Biochemist: The target is the asymmetrical bis(5'-nucleosyl)-tetraphosphatase from Youngiibacter.

Target sequence: MKERSFGAVVVDEKGRFLLVKHRYGGHWDFPKGHMEGDESPLEAALREVLEETGLTLELFGEHVLKSEYSPKAGVEKTVDFYIGRGIGTVEIQEAEIEEYGYFSFEEALGKITYEESKTVLRKAYMLIEERKKRRSES

Starting nanobody: QVQLVEYGGGSVQAGGYLRLSCVASGSISNILVIGWYRQAPGKERELVASIFIGGVTKYADSVKGRFTISRDNAKNTVYLQMNSLKPEDTAVYYCAAKLIRGGGERYWGQGTQVTVSS

Predicted starting complex, target first:
């Protein structure tokens, strides 16, 4: 069985990463969820971030990072992650999200439950640092 | 609930400009995403441009750099500025929207014809 989810690596203006602890299972990860209706991947990602965290996004380009893993036997899951700055004040969707926090890269690397999401974090961090370098050179 | 009405369609020569308007009944601030689709005869309907709550925009590759989507919340109106029009832009243009927590439903306008002649 294959599942697809869409979400985002969300940073604040200090470059800290937003992570959420999902109520069922207790896993720390980026905000994400399933597509609804005829949504595009981007629509799903922005809606899930808004619903789970109350934030809207300022996207960093068109980058999409992917993870693939098996959450349980017979299930393969793929997640598409956009990258952007979160705008607004966090208001978690308490029915789904137990806890949230903003973490430095090293803190987030230690906090994330799944290795595949740590790989996404590392790639996102590299892209964010590269973006900072380009903006300082212009 | 949202009703969408398109304005501004018409005929223009290649290289010309048009601006479409989509007027929404209700608060445009309750709209998660609103945008423009188009359908030429014999072709599938395709996304042209959309604007999300918070301001993120998305464009089809075929219109990037030529078309600009914008919104005016005070007027509950979304605009599509179409520059450097080409004959392949000829289509019926539809406004469409999804609401925050609307269960995935997309609301559609009636459409407006855009014709670009060589």
């Amino acid at each position: 069985m294959k599942e697809r989810s869409f979400g985002a690596v969300v940073v604040d203006e200090k470059g800290r990463f937003l992570l959420v602890k999902h109520r069922y299972g207790g896993h720390w990860d980026f905000p994400k969820g399933h597509m609804e209706g005829d949504e595009s991947p981007l629509e799903a990602a922005l809606r899930e971030v808004l619903e789970e965290t109350g934030l809207t996004l300022e996207l960093f380009g068109e980058h999409v990072l992917k993870s693939e893993y098996s959450p349980k036997a017979g299930v393969e899951k793929t997640v598409d992650f956009y990258i952007g700055r979160g705008i607004g004040t966090v208001e978690i969707q308490e029915a789904e999200i137990e806890e949230y926090g903003y973490f430095s890269f090293e803190e987030a690397l230690g906090k994330i439950t799944y290795e595949e999401s740590k790989t996404v974090l590392r790639k996102a961090y590299m892209l964010i640092e590269e973006r900072k370098k380009r903006r300082s050179e212009s | 609930q949202v009703q969408l009405v398109e304005y501004g369609g018409g005929s223009v020569q290649a290289g010309g400009y048009l601006r479409l308007s989509c007027v929404a009944s209700g608060s445009i601030s309750n709209i998660l995403v609103i945008g423009w689709y188009r359908q030429a005869p014999g072709k599938e309907r395709e996304l042209v441009a959309s604007i999300f709550i918070g301001g993120v925009t998305k464009y089809a590759d075929s219109v990037k750099g030529r078309f600009t989507i914008s919104r005016d919340n005070a007027k509950n109106t979304v605009y599509l500025q179409m520059n450097s029009l080409k004959p392949e832009d000829t289509a019926v243009y539809y406004c469409a929207a999804k609401l925050i927590r609307g269960g995935g439903e997309r609301y559609w306008g009636q459409g407006t014809q855009v014709t670009v002649s060589s």

Structural biologist: All the structures and outcomes here are computed predictions, and none is confirmed by experiment.

Biochemist: What does F52L do in the nanobody's CDR2?

Structural biologist: The starting design, our template, has no reliable placement on the target, so Phe52 has no assignable partners. The mutant scores below it. Leu52 cannot be placed either, so contacts don't explain the difference. Phe52 stays.

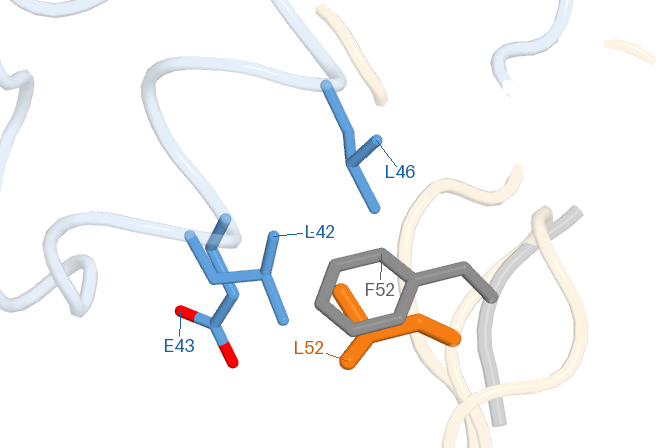
F52L near target Leu42, Glu43 and Leu46, with the old side chain in gray, the new one in orange and target residues in blue. Each close-up shows one of several predicted models, with close polar atoms joined by dashes; only those that persist from model to model count as bonds in the text.

Biochemist: And L32E, in CDR1?

Structural biologist: Leu32's partners are equally uncertain. The substitution is expected to hurt and is dropped. With the complex still ill defined, I can't give a structural reason.

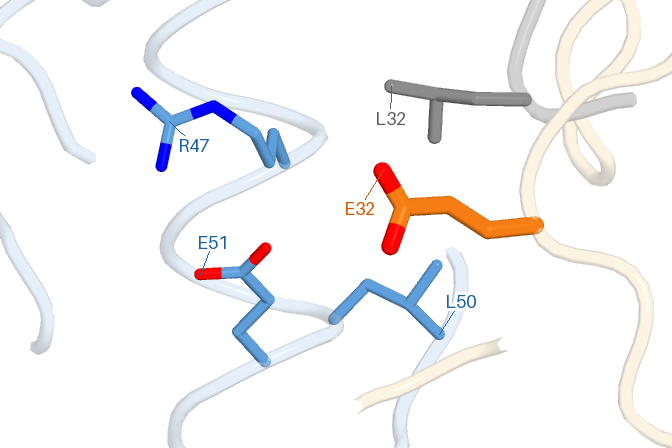
L32E with target Arg47, Leu50 and Glu51.

Biochemist: What about K98L, in CDR3?

Structural biologist: Lys98 has no dependable contacts to compare. This substitution is predicted to strengthen binding greatly, and the mutant becomes the template. Leu98 rests against target Glu43. Lysine might seem the natural partner for a glutamate, but leucine may fit against its carbon stem while avoiding the cost of stripping water from a lysine charge.

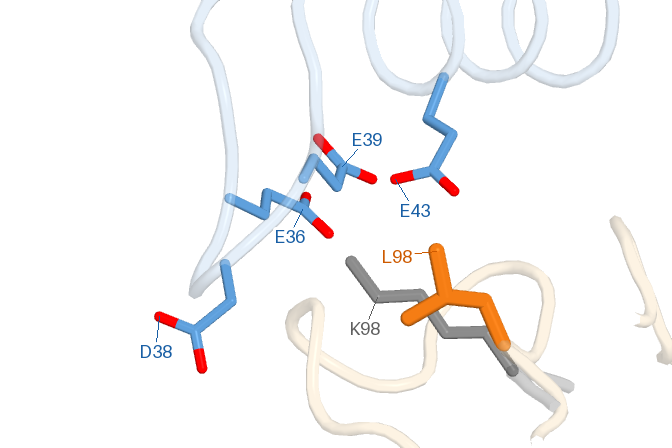
K98L with target Glu36, Asp38, Glu39 and Glu43.

Biochemist: How does L32Y fare on that template?

Structural biologist: Binder Leu32 now lies against target Arg47. The calculation strongly disfavors tyrosine, so leucine stays. The mutant has no trustworthy binding position, perhaps because the larger ring is hard to accommodate.

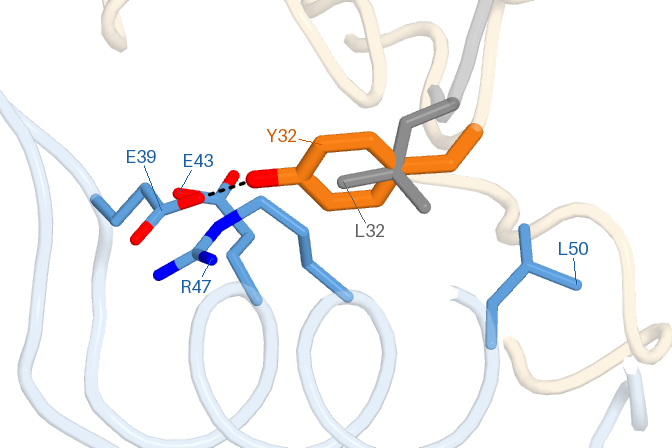
L32Y with target Glu39, Glu43, Arg47 and Leu50.

Biochemist: What happens with G54L, in CDR2?

Structural biologist: Binder Gly54 just grazes Thr56, on a target strand. The mutant scores far below the template and is set aside. Its placement becomes uncertain, which could mean that a side chain crowds the strand or distorts the loop.

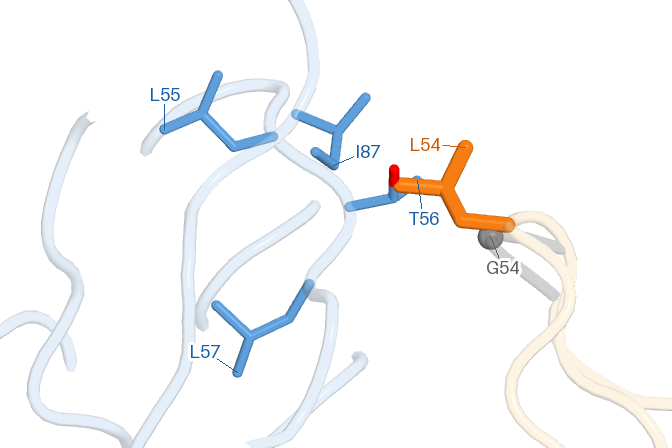
G54L laid onto the template's pose, with target Leu55, Thr56, Leu57 and Ile87.

Biochemist: And R101G, in CDR3?

Structural biologist: Arg101 hydrogen-bonds through its backbone to target Glu51. Glycine is expected to help, and it joins Leu98 in the template. Gly101 only brushes Glu51, but binder Gly103 gains a backbone-to-backbone hydrogen bond with Gly37 in a target loop. Added flexibility may let CDR3 settle against that loop.

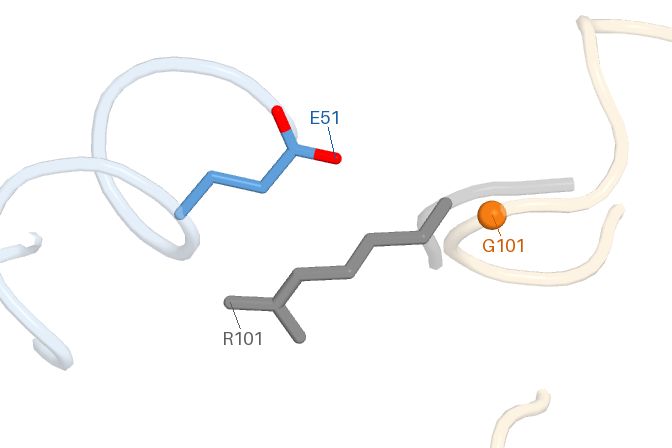
R101G with target Glu51.

Biochemist: What does L32Y do with Gly101 in place?

Structural biologist: Leu32 still leans on target Arg47. Tyrosine is again predicted to weaken binding sharply and is not kept. This time Tyr32 has a defined position, hydrogen-bonding to target Glu39 and lying against Glu43 and Arg47. Binder Ile53 also gains packing with target Thr56, and binder Ile100 with target Glu51. These gains don't explain the loss, and they show that more contacts need not mean a better design.

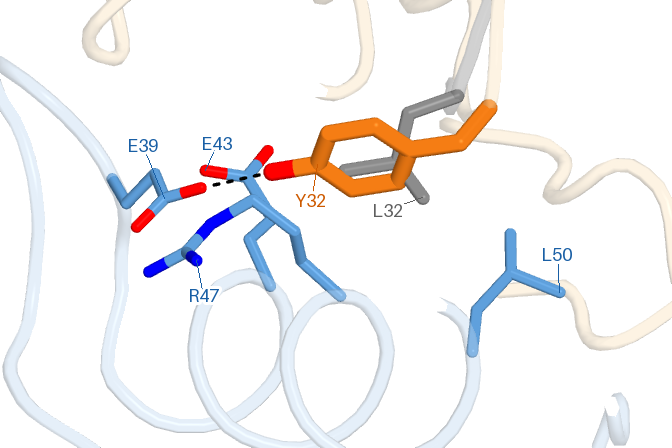
L32Y in the Gly101 template, with target Glu39, Glu43, Arg47 and Leu50.

Biochemist: How about G54D?

Structural biologist: In this template, binder Gly54 lightly contacts target Thr56 and Leu57. Aspartate is expected to hurt badly, so glycine remains. The nanobody loses its defined placement. Charge could contribute, but neutral leucine also fares poorly, which points toward size or backbone shape.

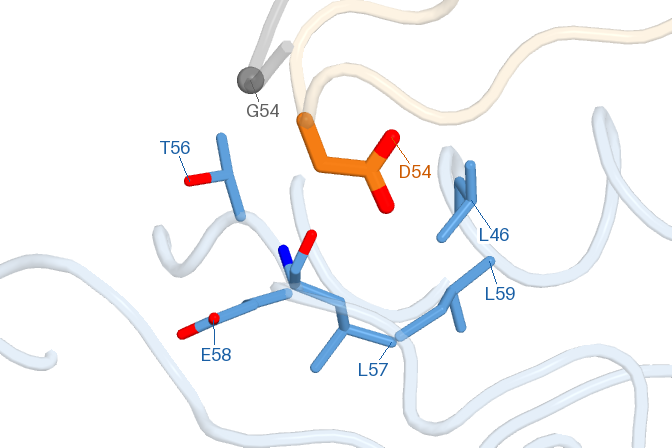
G54D with target Leu46, Thr56, Leu57, Glu58 and Leu59.

Biochemist: And the opposite charge, G54R?

Structural biologist: Starting from the same light contact with target Thr56 and Leu57, this mutant also scores far below the template and is discarded. No reliable complex emerges. With acidic, basic and hydrophobic replacements all disfavored, charge is unlikely to be the main issue.

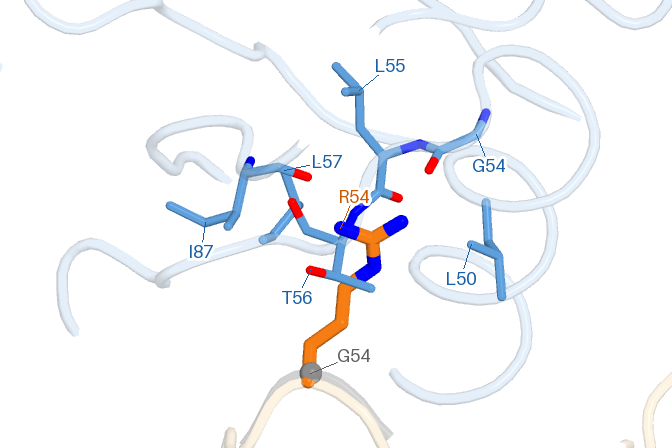
G54R laid onto the template's pose, with target residues including Leu50, Thr56 and Leu57.

Biochemist: What does I100F do in CDR3?

Structural biologist: Ile100 sits against Leu50 on the target helix. The mutant scores about level with the template, which keeps isoleucine. Phe100 meets both Leu50 and Arg47 of the target. The backbones of binder Gly101 and Gly104 gain hydrogen bonds to target Glu51 and Glu36, respectively, and binder Arg106 forms a salt bridge with target Asp38. However, binder Gly103 loses its bond to target Gly37. The loop seems to trade one arrangement for a comparable one.

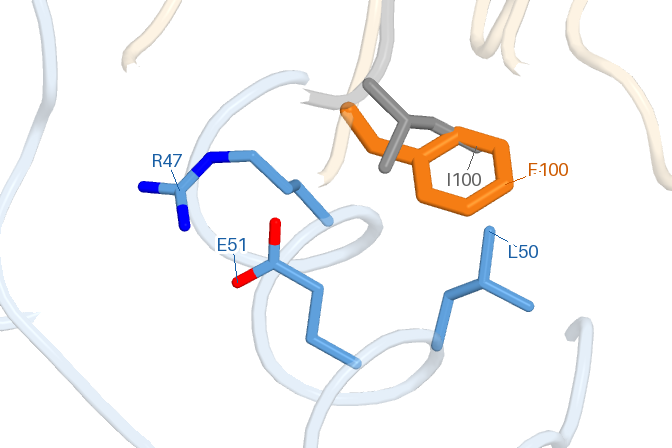
I100F with target Arg47, Leu50 and Glu51.

Biochemist: And I100N?

Structural biologist: This replaces the same isoleucine beside target Leu50. It is predicted to weaken binding greatly, so Ile100 stays. Asn100 only skims target Arg47, Leu50 and Glu51. Since phenylalanine is tolerated and the smaller, polar asparagine is not, the position probably needs hydrophobic bulk to cover Leu50.

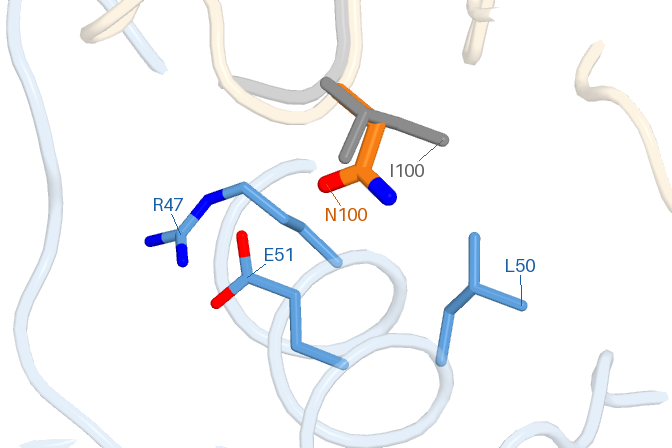
I100N with target Arg47, Leu50 and Glu51.

Biochemist: Where does G54S come out?

Structural biologist: Binder Gly54 is just within reach of target Thr56 and Leu57. Even serine is strongly disfavored, and the template is unchanged. Ser54 does nestle against Thr56, and binder Arg106 gains a salt bridge to target Asp38, so the contacts offer no clear cause. Given every replacement so far, I suspect the loop needs a backbone shape or close approach that glycine best allows.

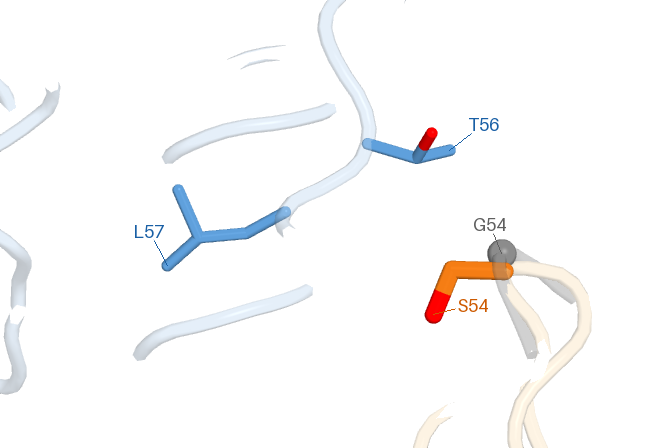
G54S with target Thr56 and Leu57.

Biochemist: What about its neighbor, with I53Y?

Structural biologist: Ile53 makes glancing contact with target Leu50 and Thr56. The mutant scores below the template and is not carried forward. Tyr53 presses against Thr56 but no longer reaches Leu50, while binder Ile100 gains packing with target Glu51. The ring may suit this spot less well, though the contacts don't settle why.

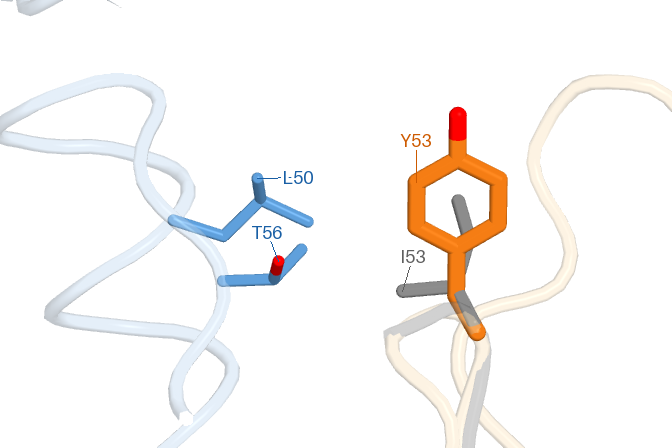
I53Y with target Leu50 and Thr56.

Biochemist: How does L32E behave in the current template?

Structural biologist: Leu32 rests on target Arg47. Glutamate is expected to hurt severely, so leucine is retained. Although one might imagine a salt bridge to Arg47, the mutant has no dependable placement. Together with the tyrosine results, this suggests a preference for a moderately sized nonpolar group along the arginine's carbon chain.

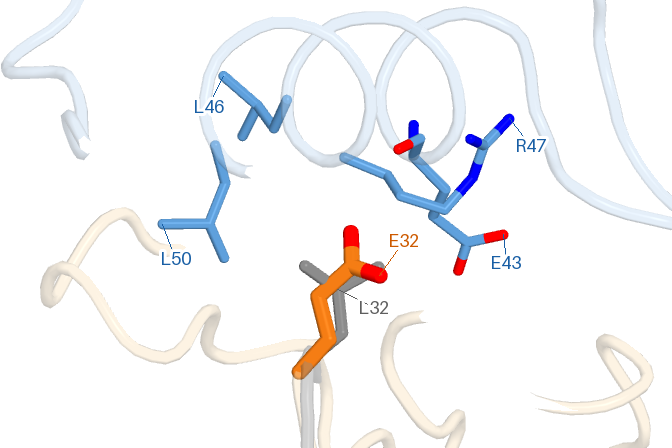
L32E laid onto the template's pose, with target Glu43, Leu46, Arg47 and Leu50.

Biochemist: And E105D, in CDR3?

Structural biologist: Glu105 has no consistent partner on the target. Predicted binding is essentially unchanged, and the template keeps glutamate. Asp105 comes near the like-charged target Asp38, while binder Ile100 gains packing with target Glu51. These effects may offset each other, or both may be minor.

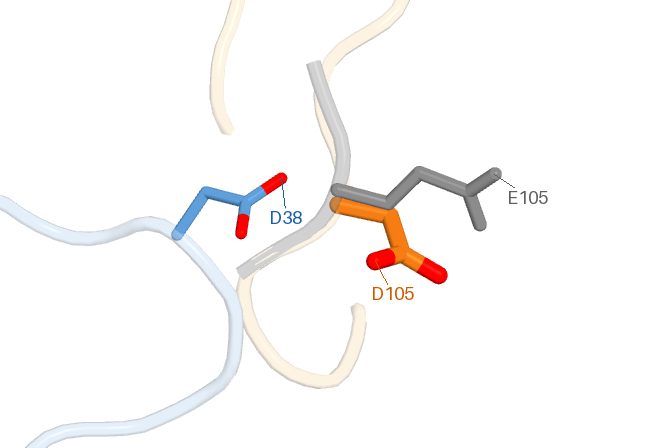
E105D with target Asp38.

Biochemist: What does K58Q do in CDR2?

Structural biologist: Lys58 makes only marginal contact with Leu42 on the target helix. The calculation favors glutamine, and this mutant becomes the template. Gln58 fits more closely against Leu42, plausibly because a neutral side chain is easier to hold beside a hydrophobic residue than a charged one.

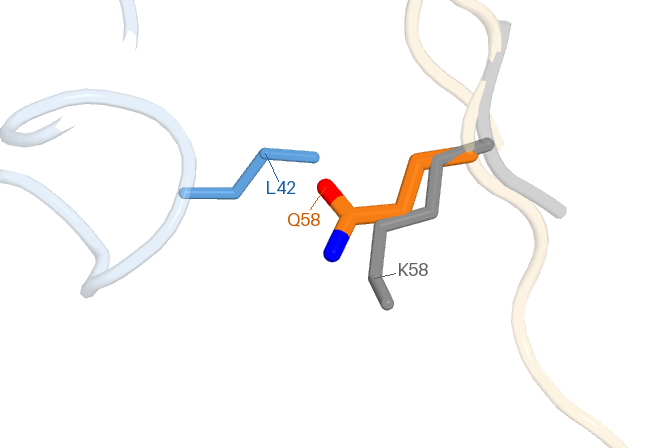
K58Q with target Leu42.

Biochemist: Which design comes out best overall?

Structural biologist: The one carrying K98L+R101G+K58Q. It scores far above the starting nanobody and has a confidently predicted interface.

Final nanobody: QVQLVEYGGGSVQAGGYLRLSCVASGSISNILVIGWYRQAPGKERELVASIFIGGVTQYADSVKGRFTISRDNAKNTVYLQMNSLKPEDTAVYYCAALLIGGGGERYWGQGTQVTVSS

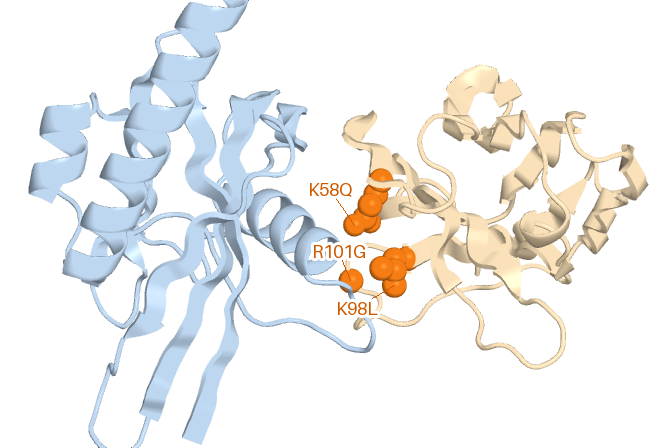
The whole final complex, with the target in pale blue, the binder in pale orange and the side chains that differ from the start as orange spheres.

Biochemist: So what does this target want from a binder?

Structural biologist: The predictions favor mostly nonpolar packing along its helix from Leu42 to Glu51, even against the charged residues. Binder Phe52 covers target Leu42, Glu43 and Leu46, with binder Gln58 also on Leu42. Binder Val33 and Leu98 meet target Glu43, and binder Leu32 meets target Arg47. Binder Ile100 covers target Leu50 and Glu51, while binder Val56 spans target Leu46 and Leu59.

Polar contacts complete the modelled interface. Binder Arg106 forms a salt bridge with target Glu43 and a hydrogen bond to the backbone of target Asp38, and framework Lys64 pairs with target Glu62. No substitution tests those two binder residues, or Val33 and Val56.

On the binder, the calculation favors leucine at 32 and 98, glutamine over lysine at 58, isoleucine or phenylalanine at 100, and glycine at 54 and 101. It prefers Ile53 to tyrosine and, on the less certain evidence of the starting design, Phe52 to leucine. The substitutions it most strongly advises against are tyrosine or glutamate at 32, asparagine at 100, and every side chain tried at 54.